# Side-chain swaps in a minibinder against a cytochrome c domain

The surface covered by the binder was a patchwork of helices and loops, with hydrophobic side chains lying among polar groups and exposed backbone. It belonged to a cytochrome c domain-containing protein from Betaproteobacteria, and the 83-residue minibinder lay across it with two helices.

Target sequence: MCATCHGEGGNSRTAGIPSVAGQPKTFLETQLILFREGLRVSPPMQPVTKGLSDREISLLAESFAASPVRVEPAEADPALEKRGREVARKLRCGTCHLPDFRGHAQIPRLAGQREEYLVDAMTALRDKRRSGADTIMSGVLHGVSDADIGAMAHFLSRLR

Starting binder: SDEEMSEEDRQLDIELLERYYRQQIEYLEQLLKEVERRLKEVEKNGGDPARERRDKRQRKALKRIIRQWKKNFKETLREFRRQ

The two are predicted to dock like this:
């Protein structure tokens, strides 16, 4: 059921739908609980999670956290990757997401995430269109250009 | 040395991480206060039973999530300071 949208093993092949493979278990558990309880709104995710027990959520989170991340071979622009790496360093993204950008605990993995999803998420955070407690992330992204967001998404999506 | 993170940079990273965790926990606690306020209102004045059940589930979920965030905060800071 999850594979219909998030792909086999949680590796999305659909633009705009995030991969969940390799995400920290605690992050996945928290997000699934938030969707189930209506504390995070998502019309596709809330019905799917509504019937899940705490045990089922924990098992799903553990399974996806252990799933291998598959970074599809894609044409890369080396200049854009370099720009994205430099912007991410300047903004200190590796402090919370770790230097390898794999995340930990409640802080999500960015490495290998869908490029379009990263653009959409960072743009929404910068523009404060995403509900929740991401005040620090909105502040970090404040004033960051669309071009720099795009460069970061290009860089991060191709990390393993 | 220059190949290692400077003590100033390390201290800034610790402070940023600590501030992030505290803000996330504070936000979750504000959500919990809001849910608890709604439950008090229903206790005093009555209300829709389905909404009350949802609020009770949200309270339980938020308490669990906050407890986990606080635990992970302590563990993460301990590990980061050991480096």
């Amino acid at each position: 059921m999850c594979a219909t949208c998030h792909g086999e093993g949680g590796n999305s092949r659909t633009a705009g739908i995030p991969s969940v493979a390799g995400q920290p278990k605690t992050f996945l558990e928290t997000q699934l609980i938030l969707f189930r309880e209506g504390l995070r709104v998502s019309p596709p995710m809330q019905p799917v999670t509504k019937g899940l027990s705490d045990r089922e959520i924990s098992l799903l989170a553990e399974s996806f956290a252990a799933s291998p991340v598959r970074v599809e071979p894609a044409e890369a622009d080396p200049a854009l990757e370099k720009r994205g790496r430099e912007v991410a360093r300047k903004l200190r993204c590796g402090t919370c997401h770790l230097p390898d950008f794999r995340g930990h605990a409640q802080i999500p993995r960015l490495a290998g995430q869908r490029e379009e999803y990263l653009v959409d998420a960072m743009t929404a955070l910068r523009d404060k269109r995403r509900s929740g407690a991401d005040t620090i992330m909105s502040g970090v992204l404040h004033g960051v250009s669309d071009a720099d967001i795009g460069a970061m998404a290009h860089f991060l999506s191709r990390l393993r | 040395s220059d190949e290692e993170m400077s003590e100033e940079d390390r201290q800034l990273d610790i402070e940023l991480l600590e501030r992030y965790y505290r803000q996330q926990i504070e936000y979750l606690e504000q959500l919990l206060k809001e849910v608890e306020r709604r439950l008090k209102e229903v206790e005093k004045n009555g209300g829709d039973p389905a909404r009350e059940r949802r609020d009770k589930r949200q309270r339980k979920a938020l308490k669990r999530i906050i407890r986990q965030w606080k635990k992970n905060f302590k563990e993460t800071l301990r590990e980061f300071r050991r480096q």

All structures and effects on binding came from computed models of the complex, and none was measured. Each design was made by swapping binder residues in the best design so far, then compared with it.

## Threonine 76 to alanine

With threonine 76 swapped to alanine, predicted binding improved. On the binder's second helix, Thr76 had rested against target His104, which the alanine only grazed. Elsewhere, binder Gln23 gained a hydrogen bond to target Thr135 and binder Gln68 met target Thr26, while binder Leu16 left target Thr95. A smaller, more helix-friendly residue may have let the binder settle differently. Ala76 was carried forward.

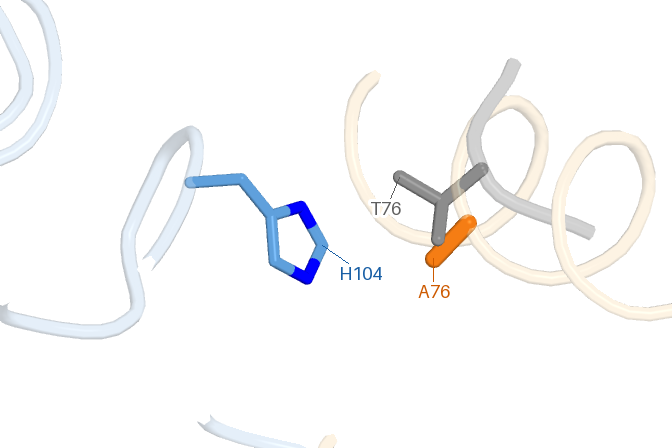
Threonine 76 to alanine beside target His104, with the old side chain gray, the new one orange and the target residue blue. Dashes in these pictures mark polar contacts in a single prediction; the description keeps to bonds found in a majority of the models.

## Glutamine 58 to methionine and arginine 64 to isoleucine

Swapping glutamine 58 to methionine and arginine 64 to isoleucine was expected to make binding much weaker. On the second helix, Gln58 had hydrogen-bonded to the backbone of target Glu37 and leaned on target Leu39, while Arg64 had formed a salt bridge with target Asp54.

Neither replacement could supply those polar interactions. The binder could not be placed reliably, however, so there were no trustworthy new contacts to interpret. Both swaps were dropped.

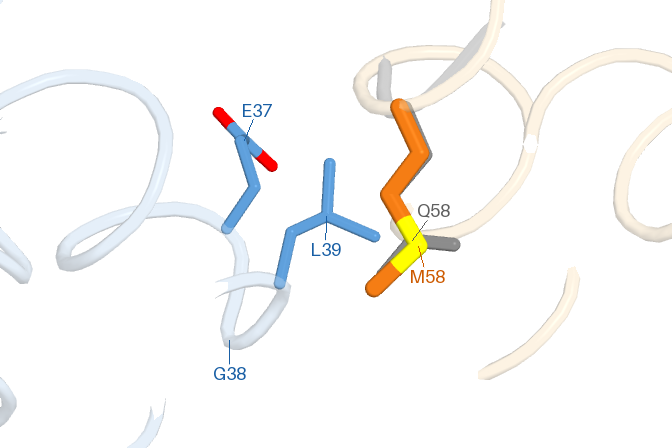
Glutamine 58 to methionine near target Glu37, Gly38 and Leu39.

## Tyrosine 27 to phenylalanine

After the swap of tyrosine 27 to phenylalanine, modelled binding was sharply reduced. Either ring, projecting from the first helix, lay against target Gly132 and Ala133, and binder Leu17 even gained contact with target Cys96. The result suggested that the hydroxyl mattered, although these contacts did not explain why. Tyr27 stayed.

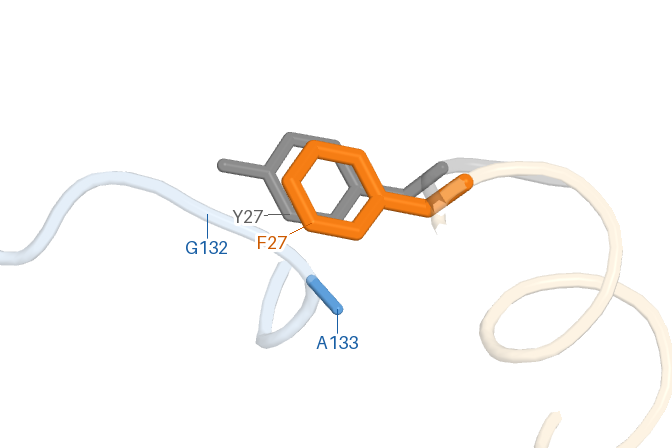
Tyrosine 27 to phenylalanine beside target Gly132 and Ala133.

## Glutamine 58 to phenylalanine and asparagine 72 to histidine

In terms of predicted binding, glutamine 58 to phenylalanine with asparagine 72 to histidine was a large step backward. Phe58 touched target Ile33, Glu37 and Leu39 but lost the backbone hydrogen bond. Farther along the second helix, His72 preserved the asparagine's hydrogen bond to target Gln106.

Binder Arg64 lost its salt bridge, and binder Arg57 came close to the similarly charged target Arg36. The bulky phenylalanine may have disturbed its neighbours, though the histidine could have contributed. Neither was kept.

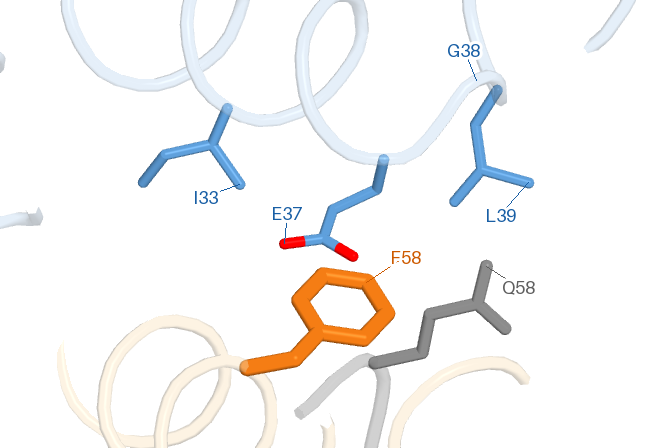
Glutamine 58 to phenylalanine among target Ile33, Glu37, Gly38 and Leu39.

## Tyrosine 20 to isoleucine and glutamine 68 to serine

As for tyrosine 20 to isoleucine with glutamine 68 to serine, the design ended up binding better in the model. On the first helix, Tyr20 had touched target Ile107 and Ile136, whereas Ile20 sat against target Cys96 and Val140. On the second, Ser68 traded the glutamine's contact with target Thr26 for a hydrogen bond to target Gln106.

Binder Tyr27 also gained a hydrogen bond to the backbone of target Gly132, while binder Gln23 lost its bonds to target Thr135 and Ile136. A more compact hydrophobic side chain, a well-placed hydroxyl or both could have explained the gain. Both swaps were carried forward.

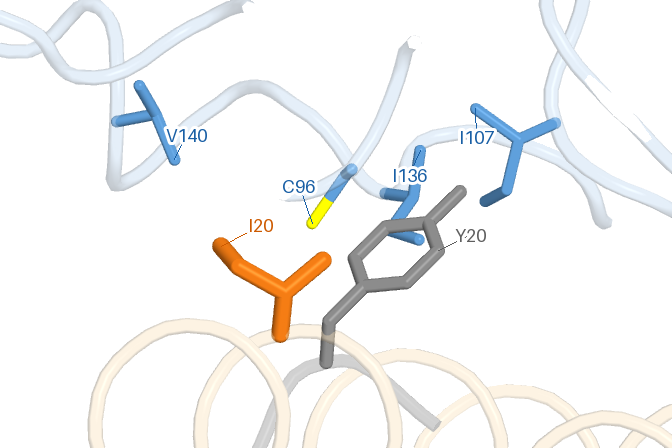
Tyrosine 20 to isoleucine among target Cys96, Ile107, Ile136 and Val140.

## Leucine 28 to proline

The thing to know about leucine 28 to proline was that it greatly weakened the predicted interaction. Leu28 had touched target Ala133, while the proline found no consistent partner. Binder Gln24 and Ser68 also lost their hydrogen bonds to the target. Proline lacks the backbone NH that a helix relies on, so it probably distorted the first helix. The swap was discarded.

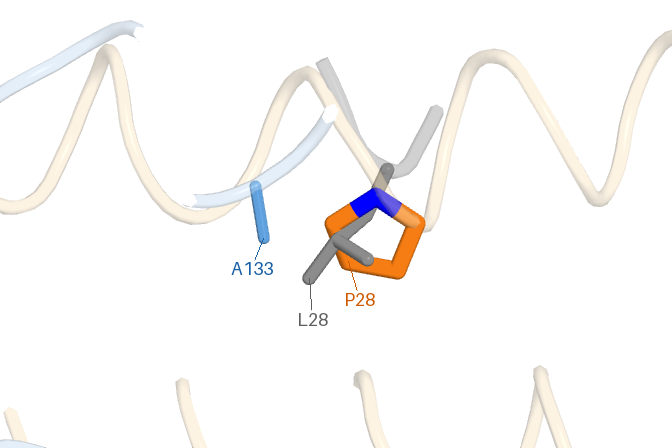
Leucine 28 to proline near target Ala133.

## Tryptophan 69 to tyrosine

For the tryptophan 69 to tyrosine variant, computed binding deteriorated. From the second helix, Trp69 had hydrogen-bonded to target Gln106 and covered both it and target Ile107. Tyrosine kept only the packing against Gln106. The larger indole ring seemed better able to combine hydrophobic coverage with a suitably aimed donor, and Trp69 stayed.

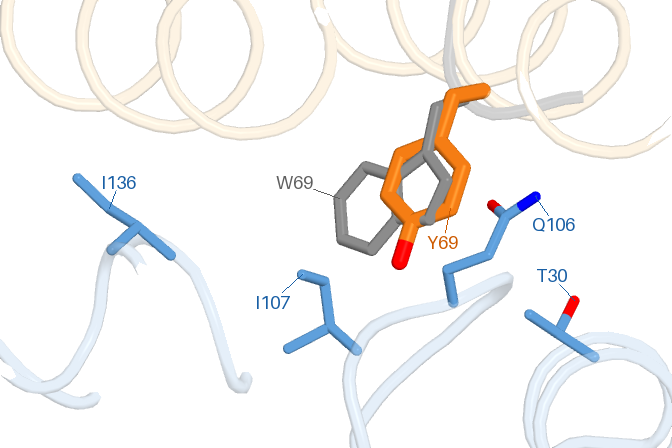
Tryptophan 69 to tyrosine near target Thr30, Gln106, Ile107 and Ile136.

## Glutamine 24 to lysine and serine 68 to threonine

Swapping glutamine 24 to lysine and serine 68 to threonine was predicted to make binding weaker. On the first helix, Lys24 retained the glutamine's hydrogen bond to the backbone of target Ala133 and its contact with target Ile136. Thr68 touched target Gln106 without the serine's hydrogen bond, although binder Asn72 gained one there. The added charge or threonine's branching within a helix may have been costly. Both swaps were dropped.

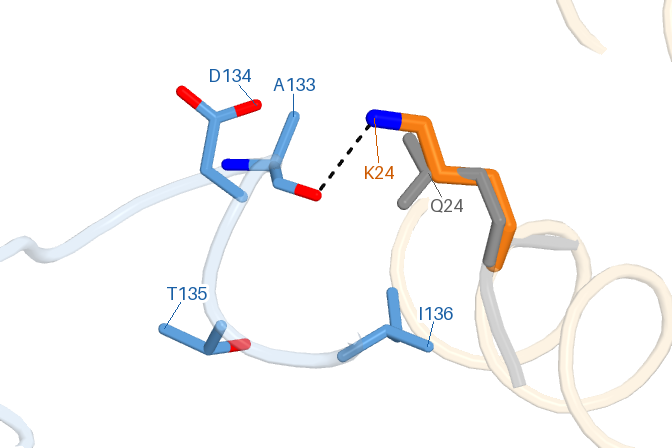
Glutamine 24 to lysine beside target Ala133, Asp134, Thr135 and Ile136.

## Aspartate 13 to asparagine and glutamine 24 to methionine

After aspartate 13 to asparagine and glutamine 24 to methionine, predicted binding was about unchanged. Early in the first helix, Asn13 replaced a salt bridge to target Arg92 with a hydrogen bond and still bonded to target Thr95. Met24 lost the backbone hydrogen bond but lay against target Ala133 and Ile136. The substitute contacts may have roughly offset the losses. The best design so far stayed as it was.

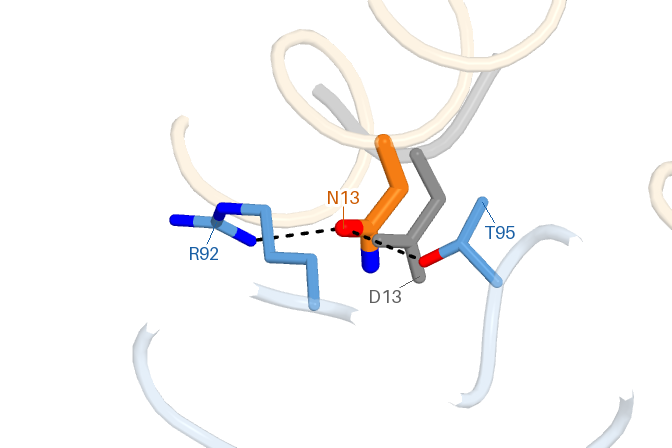
Aspartate 13 to asparagine beside target Arg92 and Thr95.

## Glutamine 23 to glycine and asparagine 72 to alanine

In terms of modelled binding, glutamine 23 to glycine with asparagine 72 to alanine improved on the best design so far. Position 23, on the first helix, only brushed target Ile136 before and after. Ala72 stayed against target Gln106 but gave up target Ala105, and binder Ile65 gained contact with target Ile33.

Alanine suits a helix better than asparagine, but glycine usually suits one poorly, and these small contact changes left the gain largely unexplained. Both swaps were carried forward.

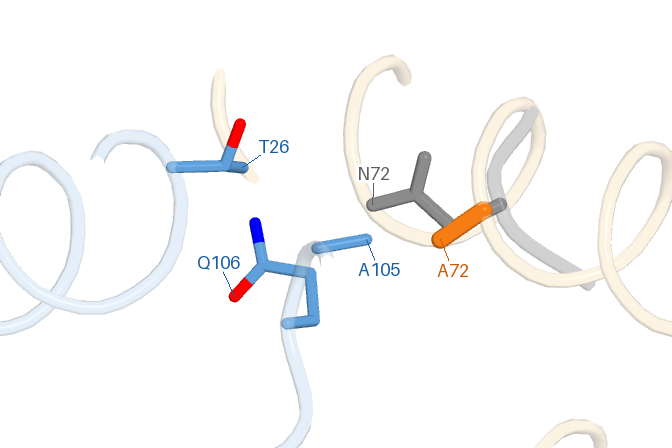
Asparagine 72 to alanine near target Thr26, Ala105 and Gln106.

## Tyrosine 21 to histidine and tryptophan 69 to tyrosine

With tyrosine 21 to histidine and tryptophan 69 to tyrosine, the design ended up with worse predicted binding. On the first helix, His21 exchanged contact with target Ile107 for a hydrogen bond to target Gln106. Tyr69 touched target Thr30 and Gln106 without the tryptophan's hydrogen bond. Neither position now covered target Ile107, a hydrophobic loss that new polar contacts apparently did not repay. Neither swap was kept.

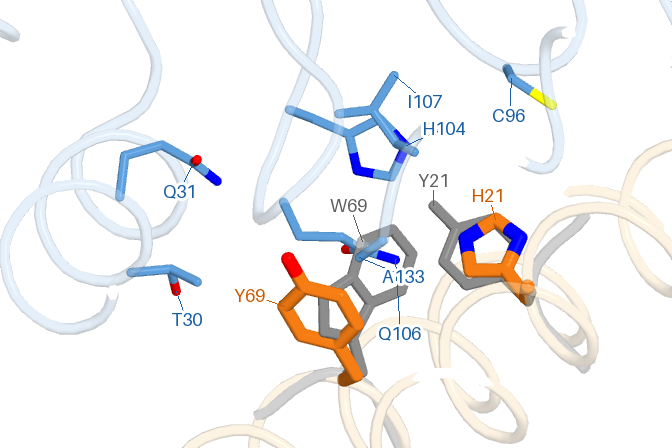
Tryptophan 69 to tyrosine and tyrosine 21 to histidine around target Thr30, Gln106 and Ile107.

## Leucine 12 to methionine and glutamine 58 to methionine

The upshot of leucine 12 to methionine with glutamine 58 to methionine was a weaker computed interaction. On the first helix, Met12 rested against target Arg92 as the leucine had. Met58 touched target Glu37 and Leu39 but lacked the backbone hydrogen bond, and binder Arg57 stopped packing against Glu37. That made position 58 the likelier cause, though it was not isolated. Both swaps were set aside.

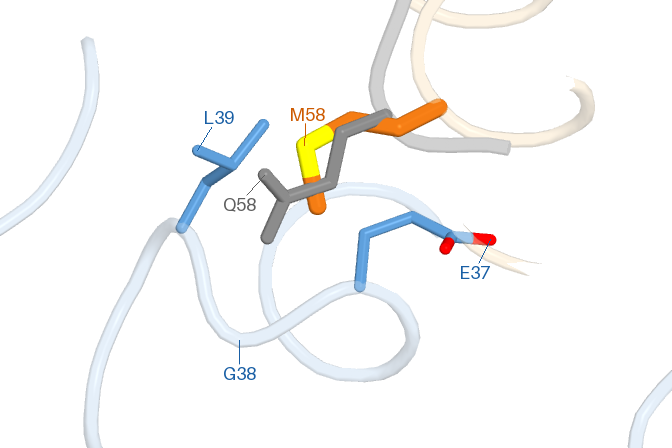
Glutamine 58 to methionine beside target Glu37, Gly38 and Leu39.

## Tryptophan 69 to glutamine and alanine 76 to threonine

For the variant combining tryptophan 69 to glutamine with alanine 76 to threonine, predicted binding deteriorated badly. Gln69 hydrogen-bonded to target Thr30 instead of Gln106 and no longer reached target Ile107. Thr76 returned to target His104, while binder Asp9 and Leu16 lost their hold on target Arg92. Removing the large ring while undoing an earlier gain may have shifted both helices. The pair was dropped.

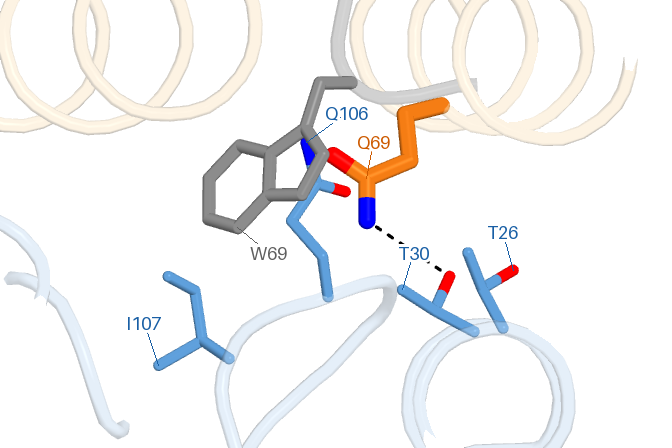
Tryptophan 69 to glutamine near target Thr26, Thr30, Gln106 and Ile107.

## Glutamine 24 to tyrosine and tryptophan 69 to glutamate

Swapping glutamine 24 to tyrosine and tryptophan 69 to glutamate was expected to make binding far weaker. Tyr24 lost the hydrogen bond to target Ala133 and made only glancing contacts. Glu69 still hydrogen-bonded to target Gln106 but left target Ile107, and binder Ser68 and Ala72 lost their interactions with Gln106. A hydrogen bond alone seemed a poor substitute for the indole, although the tyrosine may have shared the blame. Neither swap was retained.

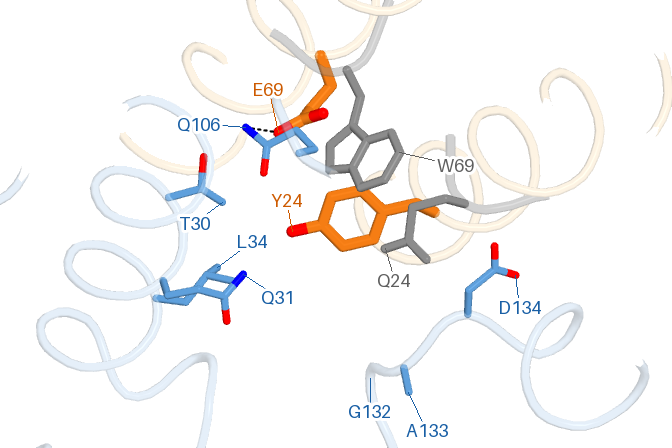
Glutamine 24 to tyrosine and tryptophan 69 to glutamate around target Thr30, Gln31, Leu34, Gln106 and Ala133.

## Tyrosine 27 to leucine and glutamine 58 to alanine

After tyrosine 27 to leucine and glutamine 58 to alanine, modelled binding was reduced. Leu27 kept contact with target Ala133 but lost target Gly132, while Ala58 left target Leu39 and scarcely reached target Glu37. Each swap removed a hydrogen bond to the target backbone along with some packing, so either could have been responsible. Both were dropped.

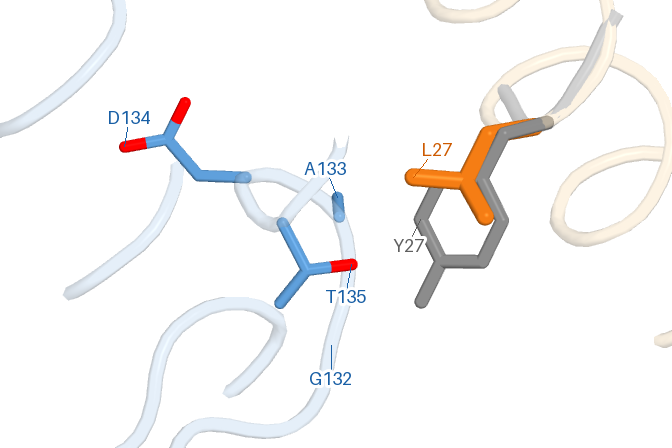
Tyrosine 27 to leucine beside target Gly132, Ala133, Asp134 and Thr135.

## Leucine 62 to phenylalanine and arginine 64 to isoleucine

In terms of predicted binding, leucine 62 to phenylalanine with arginine 64 to isoleucine was neither a clear gain nor a clear loss. On the second helix, Phe62 sat against target Leu39 as the leucine had. Ile64 gave up the salt bridge to target Asp54 and only skimmed target Ile33. That bridge therefore looked dispensable, unless the phenylalanine compensated for it. Neither swap was carried forward.

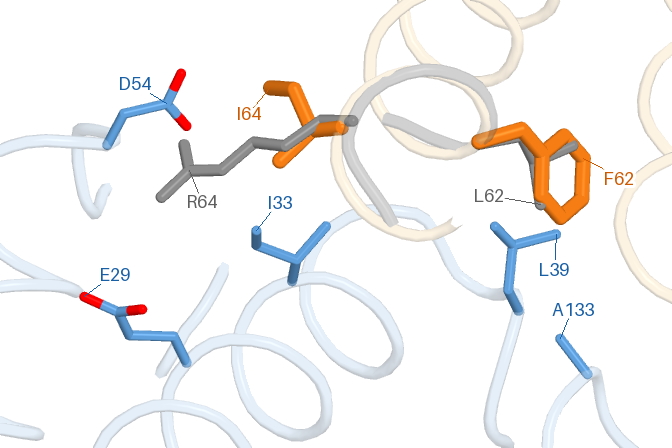
Arginine 64 to isoleucine and leucine 62 to phenylalanine near target Ile33, Leu39 and Asp54.

## The resulting binder

The best design overall combined tyrosine 20 to isoleucine, glutamine 23 to glycine, glutamine 68 to serine, asparagine 72 to alanine and threonine 76 to alanine. It was predicted to bind far better than the starting binder, with a confidently modelled interface.

Final binder: SDEEMSEEDRQLDIELLERIYRGQIEYLEQLLKEVERRLKEVEKNGGDPARERRDKRQRKALKRIIRSWKKAFKEALREFRRQ

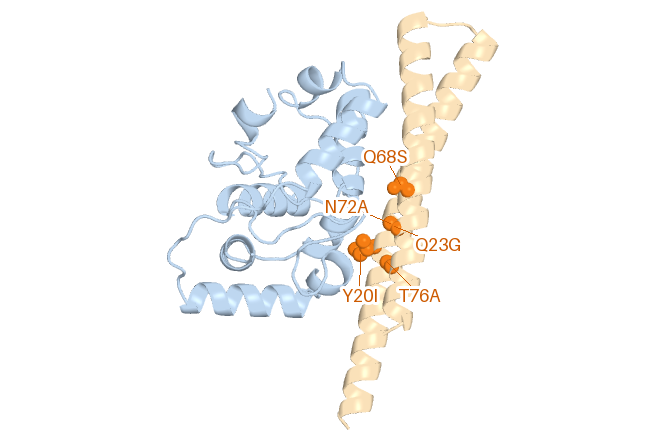
The whole final complex, with the target pale blue, the binder pale orange and the side chains that differ from the start as orange spheres.

## What this target wants from a binder

The predictions favored hydrophobic coverage combined with well-placed hydrogen bonds. Binder Trp69 supplied both at target Gln106 and Ile107, and binder Tyr27 did so at target Gly132 and Ala133. Even a conservative aromatic swap at either position hurt predicted binding. Binder Gln58, bonded to the backbone of target Glu37, also looked important, although it was only ever replaced alongside another swap.

Around these, the favored model placed binder Ile20 against target Cys96 and Ile136, binder Tyr21 against target Ile107, and binder Ile65 against target Thr30, Ile33 and Leu34. Small side chains were favored along the second helix, with serine at 68 and alanine at 72 and 76, though only Ala76 was tested alone. The salt bridges from binder Asp13 and Arg64 appeared more negotiable.

The predictions argued against putting proline within the first helix, shrinking the binder's ring at position 69, or giving up the side chains at 27 and 58 that could hydrogen-bond to the target's backbone.